# Fitting a nanobody to a Vibrionaceae RNA-binding protein

The starting design is a 118-residue nanobody that lays its three binding loops, the CDRs, and part of its framework against an RNA-binding protein from Vibrionaceae.

Target sequence, possibly a single domain: MKQHSLKIRTEYLNAILDGDKTFEIRENDRDFKVGDRIHLSDGNRYLVIRIKYITDFAQQDGYIVFSFDWIEGGKL

Starting nanobody: EVQLVESGGGLVQPGGSLRLSCTASGMIDNIQGMGWYRQAPGNQRELAATISRYGGTIYADSVKGRFTISRDKNTVYLQMNSLKPEDTAVYYCHLVKDVSPFRNAKYWGQGTQVTVSS

Predicted structure:
Amino acid sequence: MKQHSLKIRTEYLNAILDGDKTFEIRENDRDFKVGDRIHLSDGNRYLVIRIKYITDFAQQDGYIVFSFDWIEGGKL
Amino acid sequence: EVQLVESGGGLVQPGGSLRLSCTASGMIDNIQGMGWYRQAPGNQRELAATISRYGGTIYADSVKGRFTISRDKNTVYLQMNSLKPEDTAVYYCHLVKDVSPFRNAKYWGQGTQVTVSS
């Protein structure tokens, strides 16, 4: 289980917390795996998520989409 | 489906306290998070606090240190201390649950009025 840090726009972080956005689409430059934790930050707040499902179906080469669970959050 | 029943709102003086509760019933497995949004007159609905299925808490900056969210099974509580007039709003219980790998369902309570006025 690895931990990663990624930036996210405030708009998308709000959409995650509202329940509308269930996924992230990212270049797989870090070998993301199910069970990994990600610290998502917009520069003011953060949300730690845990990857629960990954696929590259219909994605551009080198890109994945993953879904996640919410773990914790806070102010930076 | 999921039903959310809120209680605990009311009128208090500045500096006072209130405790909101929200009980979820129905198909309540696979909850991502459960918590509270609030909407003051003329404003958009905004997150106040939420708690994840793992017990992690997330607070709006404006309430951190004054509000405490907690969960006991299917009920979440929002302990609101040191209340200010700007906390006046309708508080909505909010629940997000997983449906499939990339789909959530979200549910809202009917809202409970909190009024902080001298």
């Amino acid at each position: 289980m690895k931990q990663h840090s990624l930036k996210i726009r405030t708009e998308y972080l709000n959409a995650i917390l509202d329940g509308d956005k269930t996924f992230e689409i990212r270049e797989n430059d870090r070998d993301f795996k199910v069970g990994d934790r990600i610290h998502l930050s917009d520069g003011n707040r953060y949300l730690v998520i845990r990857i629960k499902y990954i696929t590259d179906f219909a994605q551009q080469d080198g890109y994945i989409v993953f879904s996640f669970d919410w773990i914790e959050g806070g102010k930076l | 489906e999921v039903q959310l029943v809120e209680s605990g709102g009311g009128l208090v003086q500045p500096g006072g306290s209130l405790r909101l509760s929200c009980t979820a019933s129905g198909m309540i497995d696979n909850i991502q998070g459960m918590g509270w949004y609030r909407q003051a007159p003329g404003n958009q609905r905004e997150l106040a606090a939420t708690i994840s299925r793992y017990g992690g808490t997330i607070y709006a900056d404006s309430v951190k240190g004054r509000f405490t969210i907690s969960r006991d099974k299917n009920t979440v509580y929002l302990q609101m201390n040191s209340l200010k007039p700007e906390d006046t709003a309708v508080y909505y219980c909010h629940l997000v649950k997983d449906v499939s790998p990339f789909r959530n369902a979200k549910y809202w309570g009917q809202g409970t009025q909190v009024t902080v006025s001298s």

Residues are numbered sequentially along each chain, not by an antibody scheme. CDR1 and CDR2 sit along the target strand bearing D69, W70 and I71. In CDR3, binder F102 rests among target residues including F23, Y53 and V65, while binder K106 pairs with target D18 and D20. All structures and outcomes here are computed predictions, and real binding may differ.

## Y54H and G56R

Binder Y54 hydrogen-bonds to target D69 and leans on I71, while binder G56 grazes target I71 and E72. Are histidine and arginine, respectively, positive, negative or null for affinity?

Strongly negative, the prediction says. The nanobody can no longer be placed reliably. Histidine may lack tyrosine's reach, or arginine may crowd the loop, but this round cannot separate them.

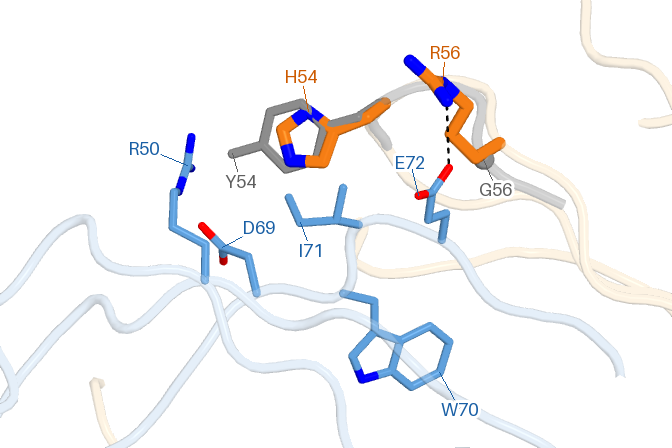
Y54H and G56R near target D69, I71 and E72, with old side chains gray, new ones orange and target residues blue. These views use one predicted model apiece and draw its polar contacts as dashes; the text goes by what most predictions agree on, which may be fewer bonds.

## V96P and F102M

In CDR3, V96 touches target G19 and W70, and binder F102 fills the patch around target F23, Y53 and V65. How would you characterise binding with proline at 96 and methionine at 102?

Predicted binding is severely impaired, and no dependable arrangement emerges. Proline could distort the backbone, and flexible methionine may be a poor substitute for a flat ring.

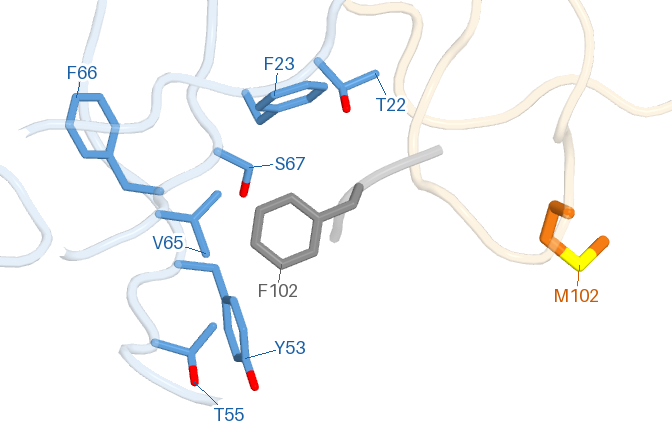
F102M laid onto the earlier design's pose, beside target F23, Y53 and V65.

## S52F and G56Q

Binder S52 lies against target W70 and hydrogen-bonds to the I71 backbone, while nearby binder G56 makes little contact. How does a variant with phenylalanine and glutamine here compare with the starting design?

Its expected affinity matches closely, so the starting design stays. The ring reaches target L17, L47 and W70, and glutamine meets target E72. However, serine's hydrogen bond disappears, as does binder R53's salt bridge to target D69. Gains and losses may cancel.

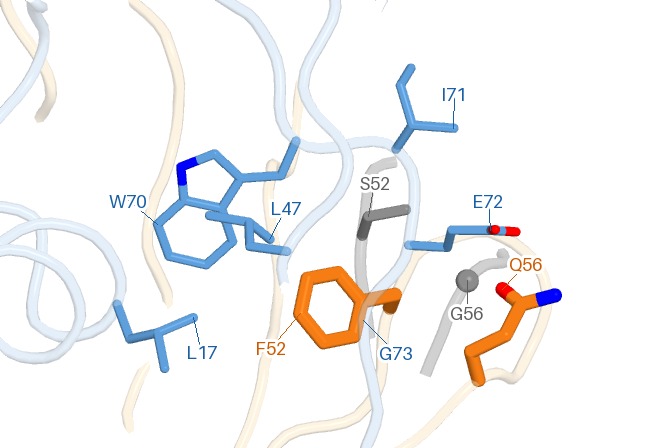
S52F and G56Q with target L17, L47, W70 and E72.

## Q32K and N104G

In CDR1, Q32 hydrogen-bonds to target D69 and the backbone of F68 and W70. In CDR3, N104 bonds to the target's G19 backbone and touches T22. Would you rate lysine at 32 with glycine at 104 as positive, negative or null?

Positive for predicted affinity, making this the best design so far. Lysine keeps the target F68 bond and W70 contact, despite the like charge of target K52 nearby. Glycine hardly reaches target T22. These sparser contacts do not explain the gain.

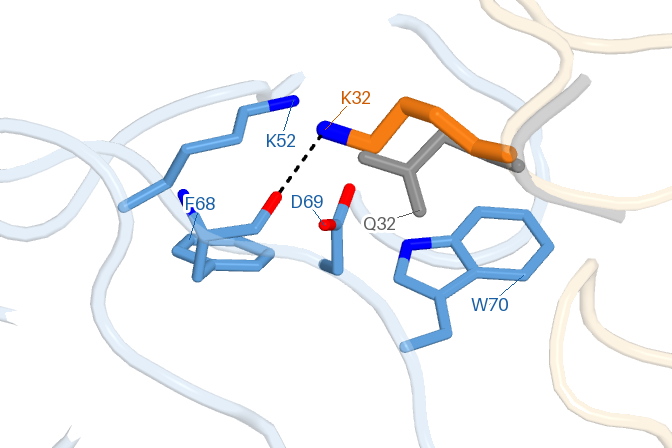
Q32K among target K52, F68, D69 and W70.

## G33E

Binder G33, in CDR1, only brushes target W70. What happens to binding when it becomes glutamate?

Modelled binding is badly impaired, with no trustworthy placement on the target. There is probably too little room for a long, charged side chain beside the tryptophan.

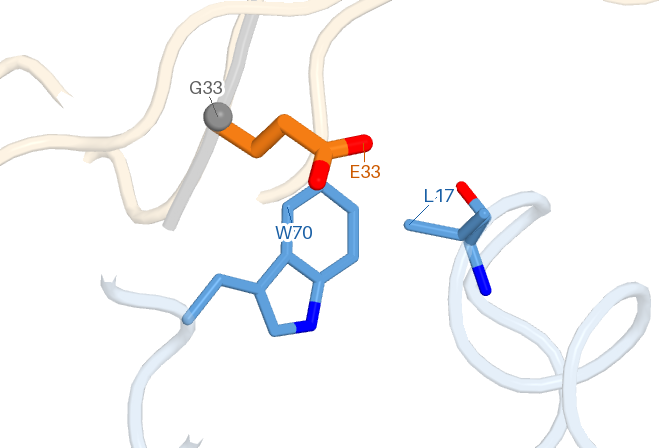
G33E overlaid on the earlier design's pose, near target L17 and W70.

## Y54H and G104P

Binder Y54 contacts target D69 and I71, and binder G104 skims target T22. How do histidine at 54 and proline at 104 compare with the best design so far?

They fall far short in predicted affinity. Histidine keeps target I71 but loses the D69 hydrogen bond, and proline presses against target T22. The missing bond, a stiffened CDR3 or both could be responsible.

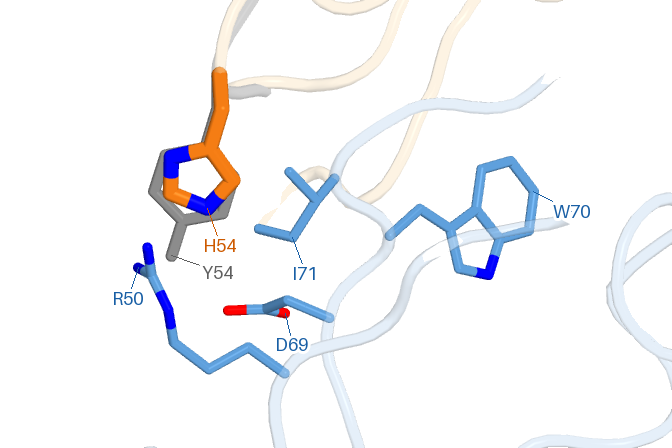
Y54H beside target D69, W70 and I71.

## Y54K and V96A

Lysine now replaces the binder tyrosine that bonds to target D69, and alanine replaces the valine touching target G19 and W70. Positive, negative or null?

Negative for computed affinity. Lysine only grazes target W70 and I71, forming no salt bridge with D69, and alanine loses target G19. Both positions seem less well filled.

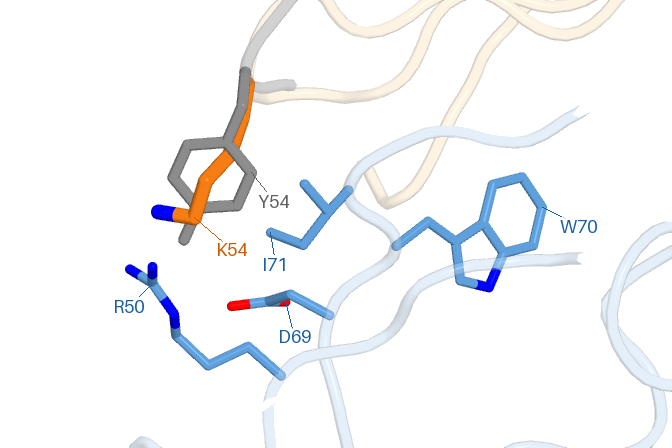
Y54K with target D69, W70 and I71.

## F102Y

Binder F102 nestles against target F23, Y53, T55, V65, F66 and S67, with a backbone hydrogen bond to T22. What becomes of binding when tyrosine adds a hydroxyl?

It is predicted to be greatly impaired. Tyrosine holds no stable contact, and binder P101 loses its backbone bond to target S67. This largely nonpolar patch probably cannot accommodate the hydroxyl.

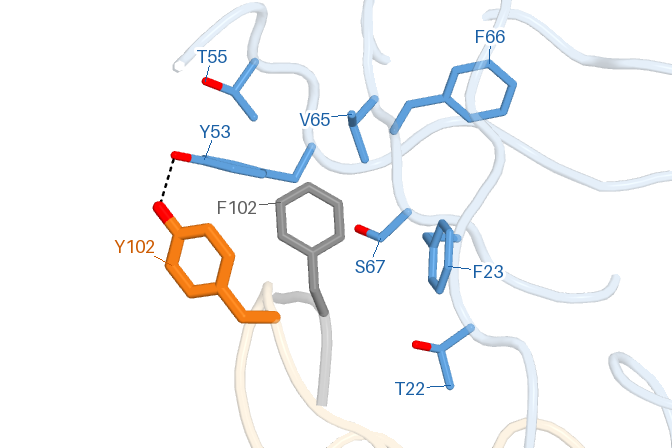
F102Y with target F23, Y53, V65 and S67.

## G104L

Binder G104 scarcely meets target T22. How does leucine here measure up to the best design so far?

Its expected affinity falls well below. Leucine does contact target G19 and T22, and binder K32 gains a salt bridge to target D69, but binder K106 no longer rests against target D18. A side chain here may push CDR3 out of its preferred shape, outweighing the added contacts.

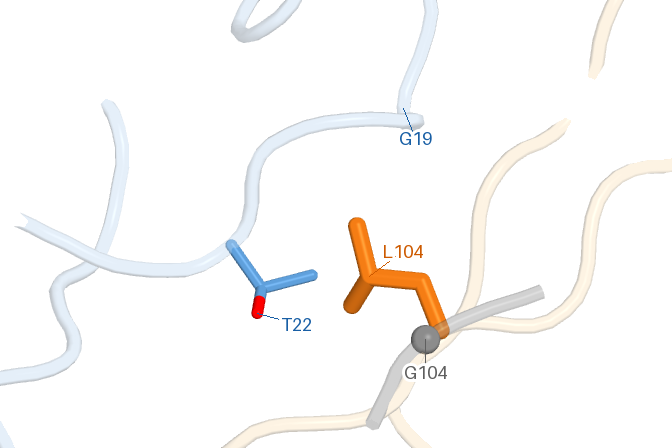
G104L beside target G19 and T22.

## K106E

Binder K106, in CDR3, forms salt bridges with target D18 and D20. Is glutamate here positive, negative or null for affinity?

Sharply negative in the prediction, which yields no convincing complex. The likely cause is repulsion, since an acid now replaces the positive partner of those aspartates.

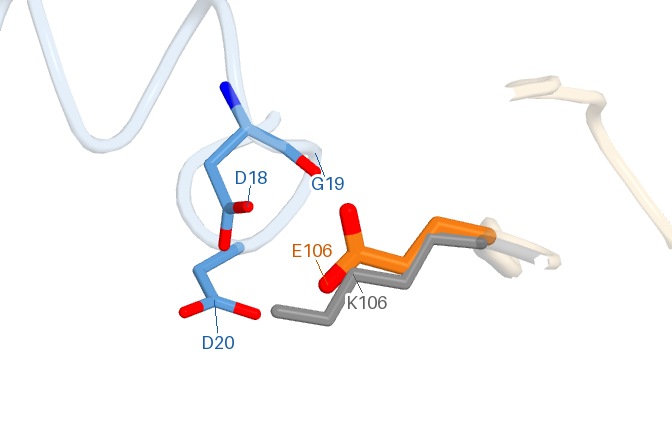
K106E superimposed on the earlier design's pose, near target D18, G19 and D20.

## R53K and P101I

In the best design so far, binder R53 only brushes target D69. Binder P101 lies on target Y53 and makes a backbone bond to S67. How would you describe binding with lysine at 53 and isoleucine at 101?

Predicted binding improves, and both mutations carry forward. Lysine forms a salt bridge with target D69, while isoleucine keeps target Y53 without the S67 bond. Binder T57 also gains a backbone hydrogen bond to target G73. A better-seated CDR2 is plausible, though neither mutation can be credited alone.

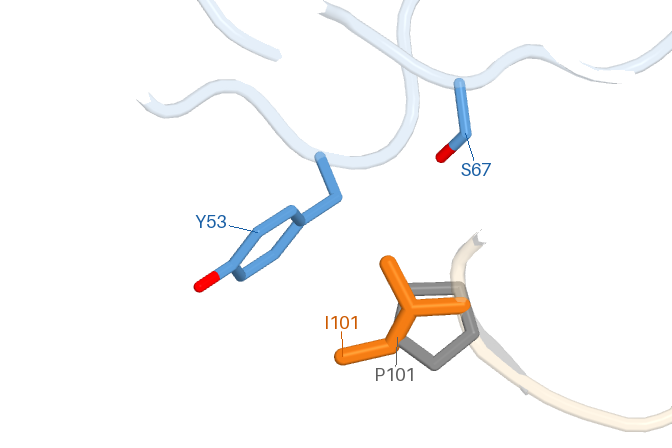
P101I next to target Y53 and S67.

## G104N

This round returns binder G104, still just skimming target T22, to the original asparagine. How does that compare with the best design so far?

It falls short in modelled affinity, although the bond to the target's G19 backbone and the T22 contact return. As with leucine, more contact does not help, suggesting that glycine's small size or backbone freedom matters more.

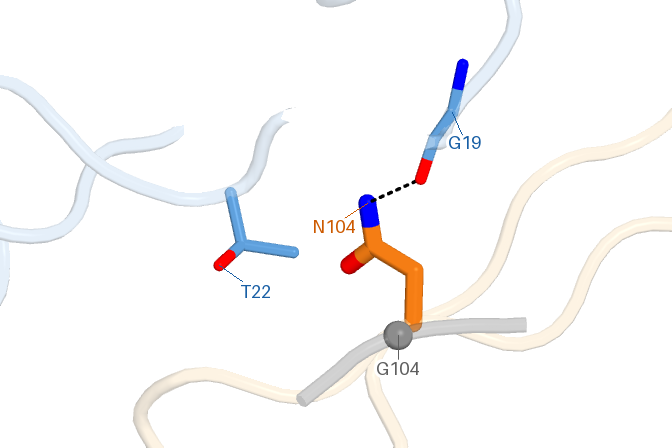
G104N with target G19 and T22.

## V96I

Binder V96 sits against target G19 and W70. Is isoleucine, one carbon larger, positive, negative or null?

Negative for expected affinity. Isoleucine keeps target G19 but loses W70, and binder Y37 loses its hydrogen bonds to the target backbone at L17 and D18. Some contacts appear elsewhere, so the extra bulk may shift how the surfaces meet.

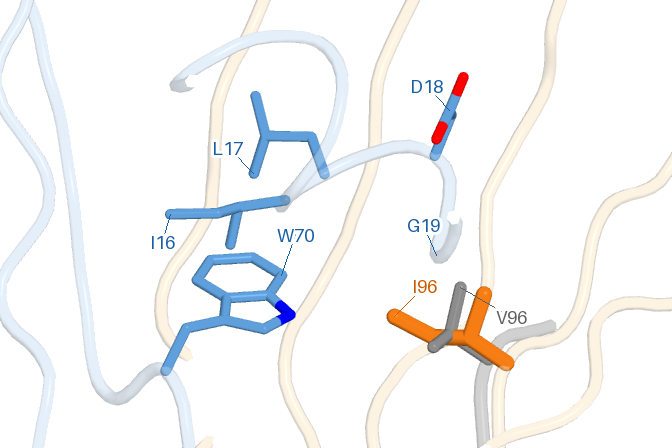
V96I near target L17, D18, G19 and W70.

## Y54L and F102L

Binder Y54 bonds to target D69 and touches I71, while binder F102 covers the patch around target F23. What happens to binding when both rings become leucine?

Computed binding is heavily impaired. Binder L54 hardly reaches target I71. Binder L102 keeps the backbone bond to target T22 but otherwise touches only V65 and S67. Hydrophobicity without a ring's reach seems insufficient at one or both sites.

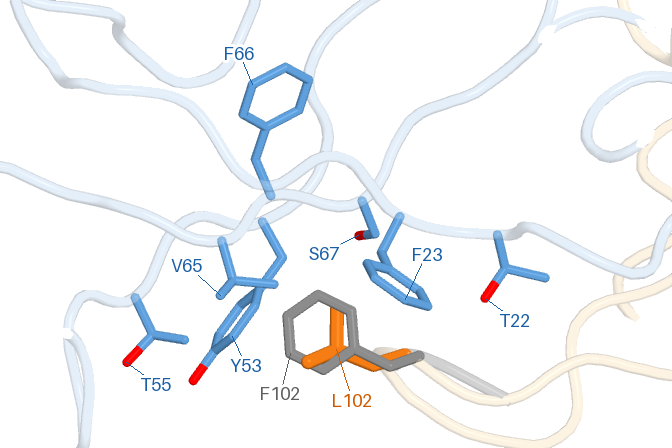
F102L with target T22, F23, Y53, V65 and S67.

## I58F

Binder I58, in CDR2, contacts target L47, E72 and G73. How does phenylalanine compare with the best design so far?

It comes out ahead in predicted affinity and is kept. The ring spreads across target L13, L17, R45, L47, W70, G73 and G74, while neighbouring contacts rearrange. It probably fills a broad, mostly hydrophobic surface that isoleucine only partly covers.

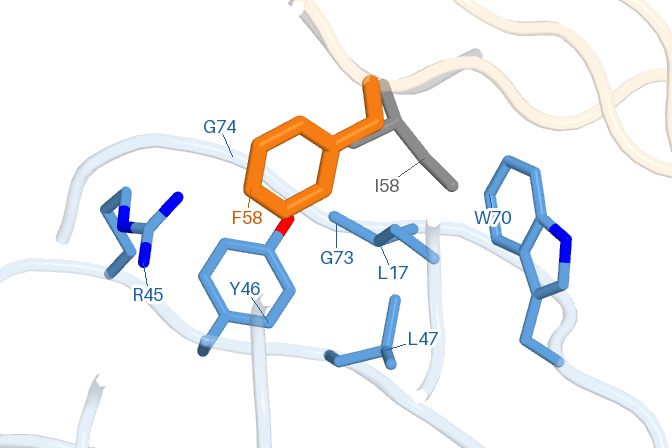
I58F among target L17, R45, L47, W70 and G73.

## S52V

Binder S52 rests on target W70 and I71 and hydrogen-bonds to the latter's backbone. Would you call valine positive, negative or null?

Strongly negative for predicted affinity. Valine touches target W70 and E72 but loses I71, and binder K32 and K53 sit less snugly on target D69. The earlier phenylalanine variant loses the same hydrogen bond at no net cost, so valine may suffer from its branched shape or from offering too little in return.

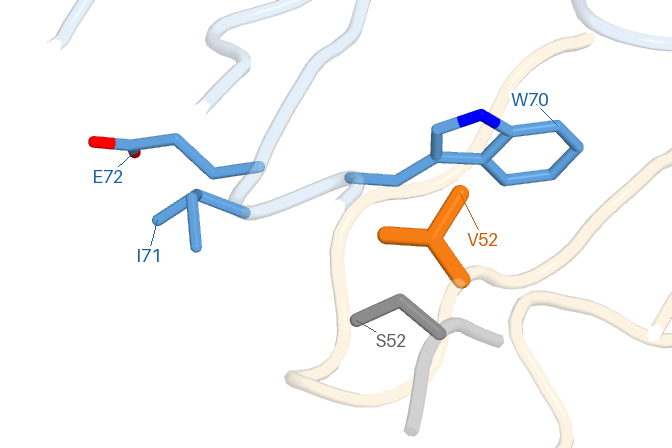
S52V beside target W70, I71 and E72.

## The resulting design and what the target wants

The best design overall carries Q32K, R53K, I58F, P101I and N104G. It is predicted to bind far better than the start, with a confidently modelled interface.

Final nanobody: EVQLVESGGGLVQPGGSLRLSCTASGMIDNIKGMGWYRQAPGNQRELAATISKYGGTFYADSVKGRFTISRDKNTVYLQMNSLKPEDTAVYYCHLVKDVSIFRGAKYWGQGTQVTVSS

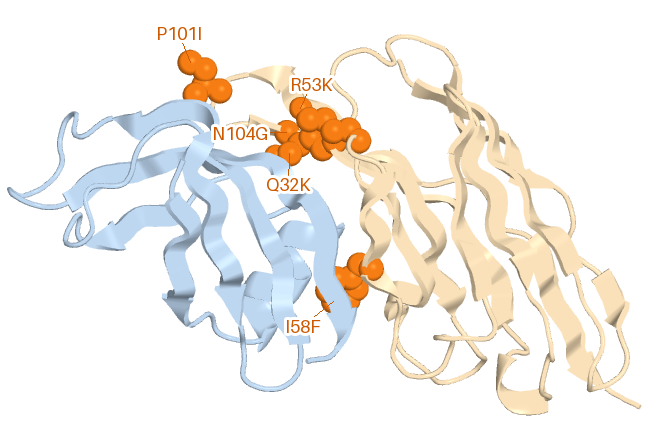
The final complex, with the target pale blue, the binder pale orange and side chains that differ from the start as orange spheres.

The predictions favor phenylalanine on two hydrophobic patches: binder 102 against target F23, Y53 and V65, and binder 58 against target L13, L17, L47 and W70. They also favor positive charge facing the target's acids, with binder K106 at D18 and D20 and, less certainly, binder K53 at D69. Along the target strand, the preferred design keeps binder S52 and Y54 as hydrogen-bonding partners. In CDR3, valine suits 96 and glycine suits 104. Binder K32, K53 and I101 arrive only in paired mutations, so their individual worth is unresolved.

The predictions disfavor glutamate at binder 33 or 106, tyrosine at 102, valine at 52 and added bulk at 96 or 104. Every replacement of binder Y54 also fares worse, though always alongside another mutation. Extra contact appears to pay only where the surface has room for it.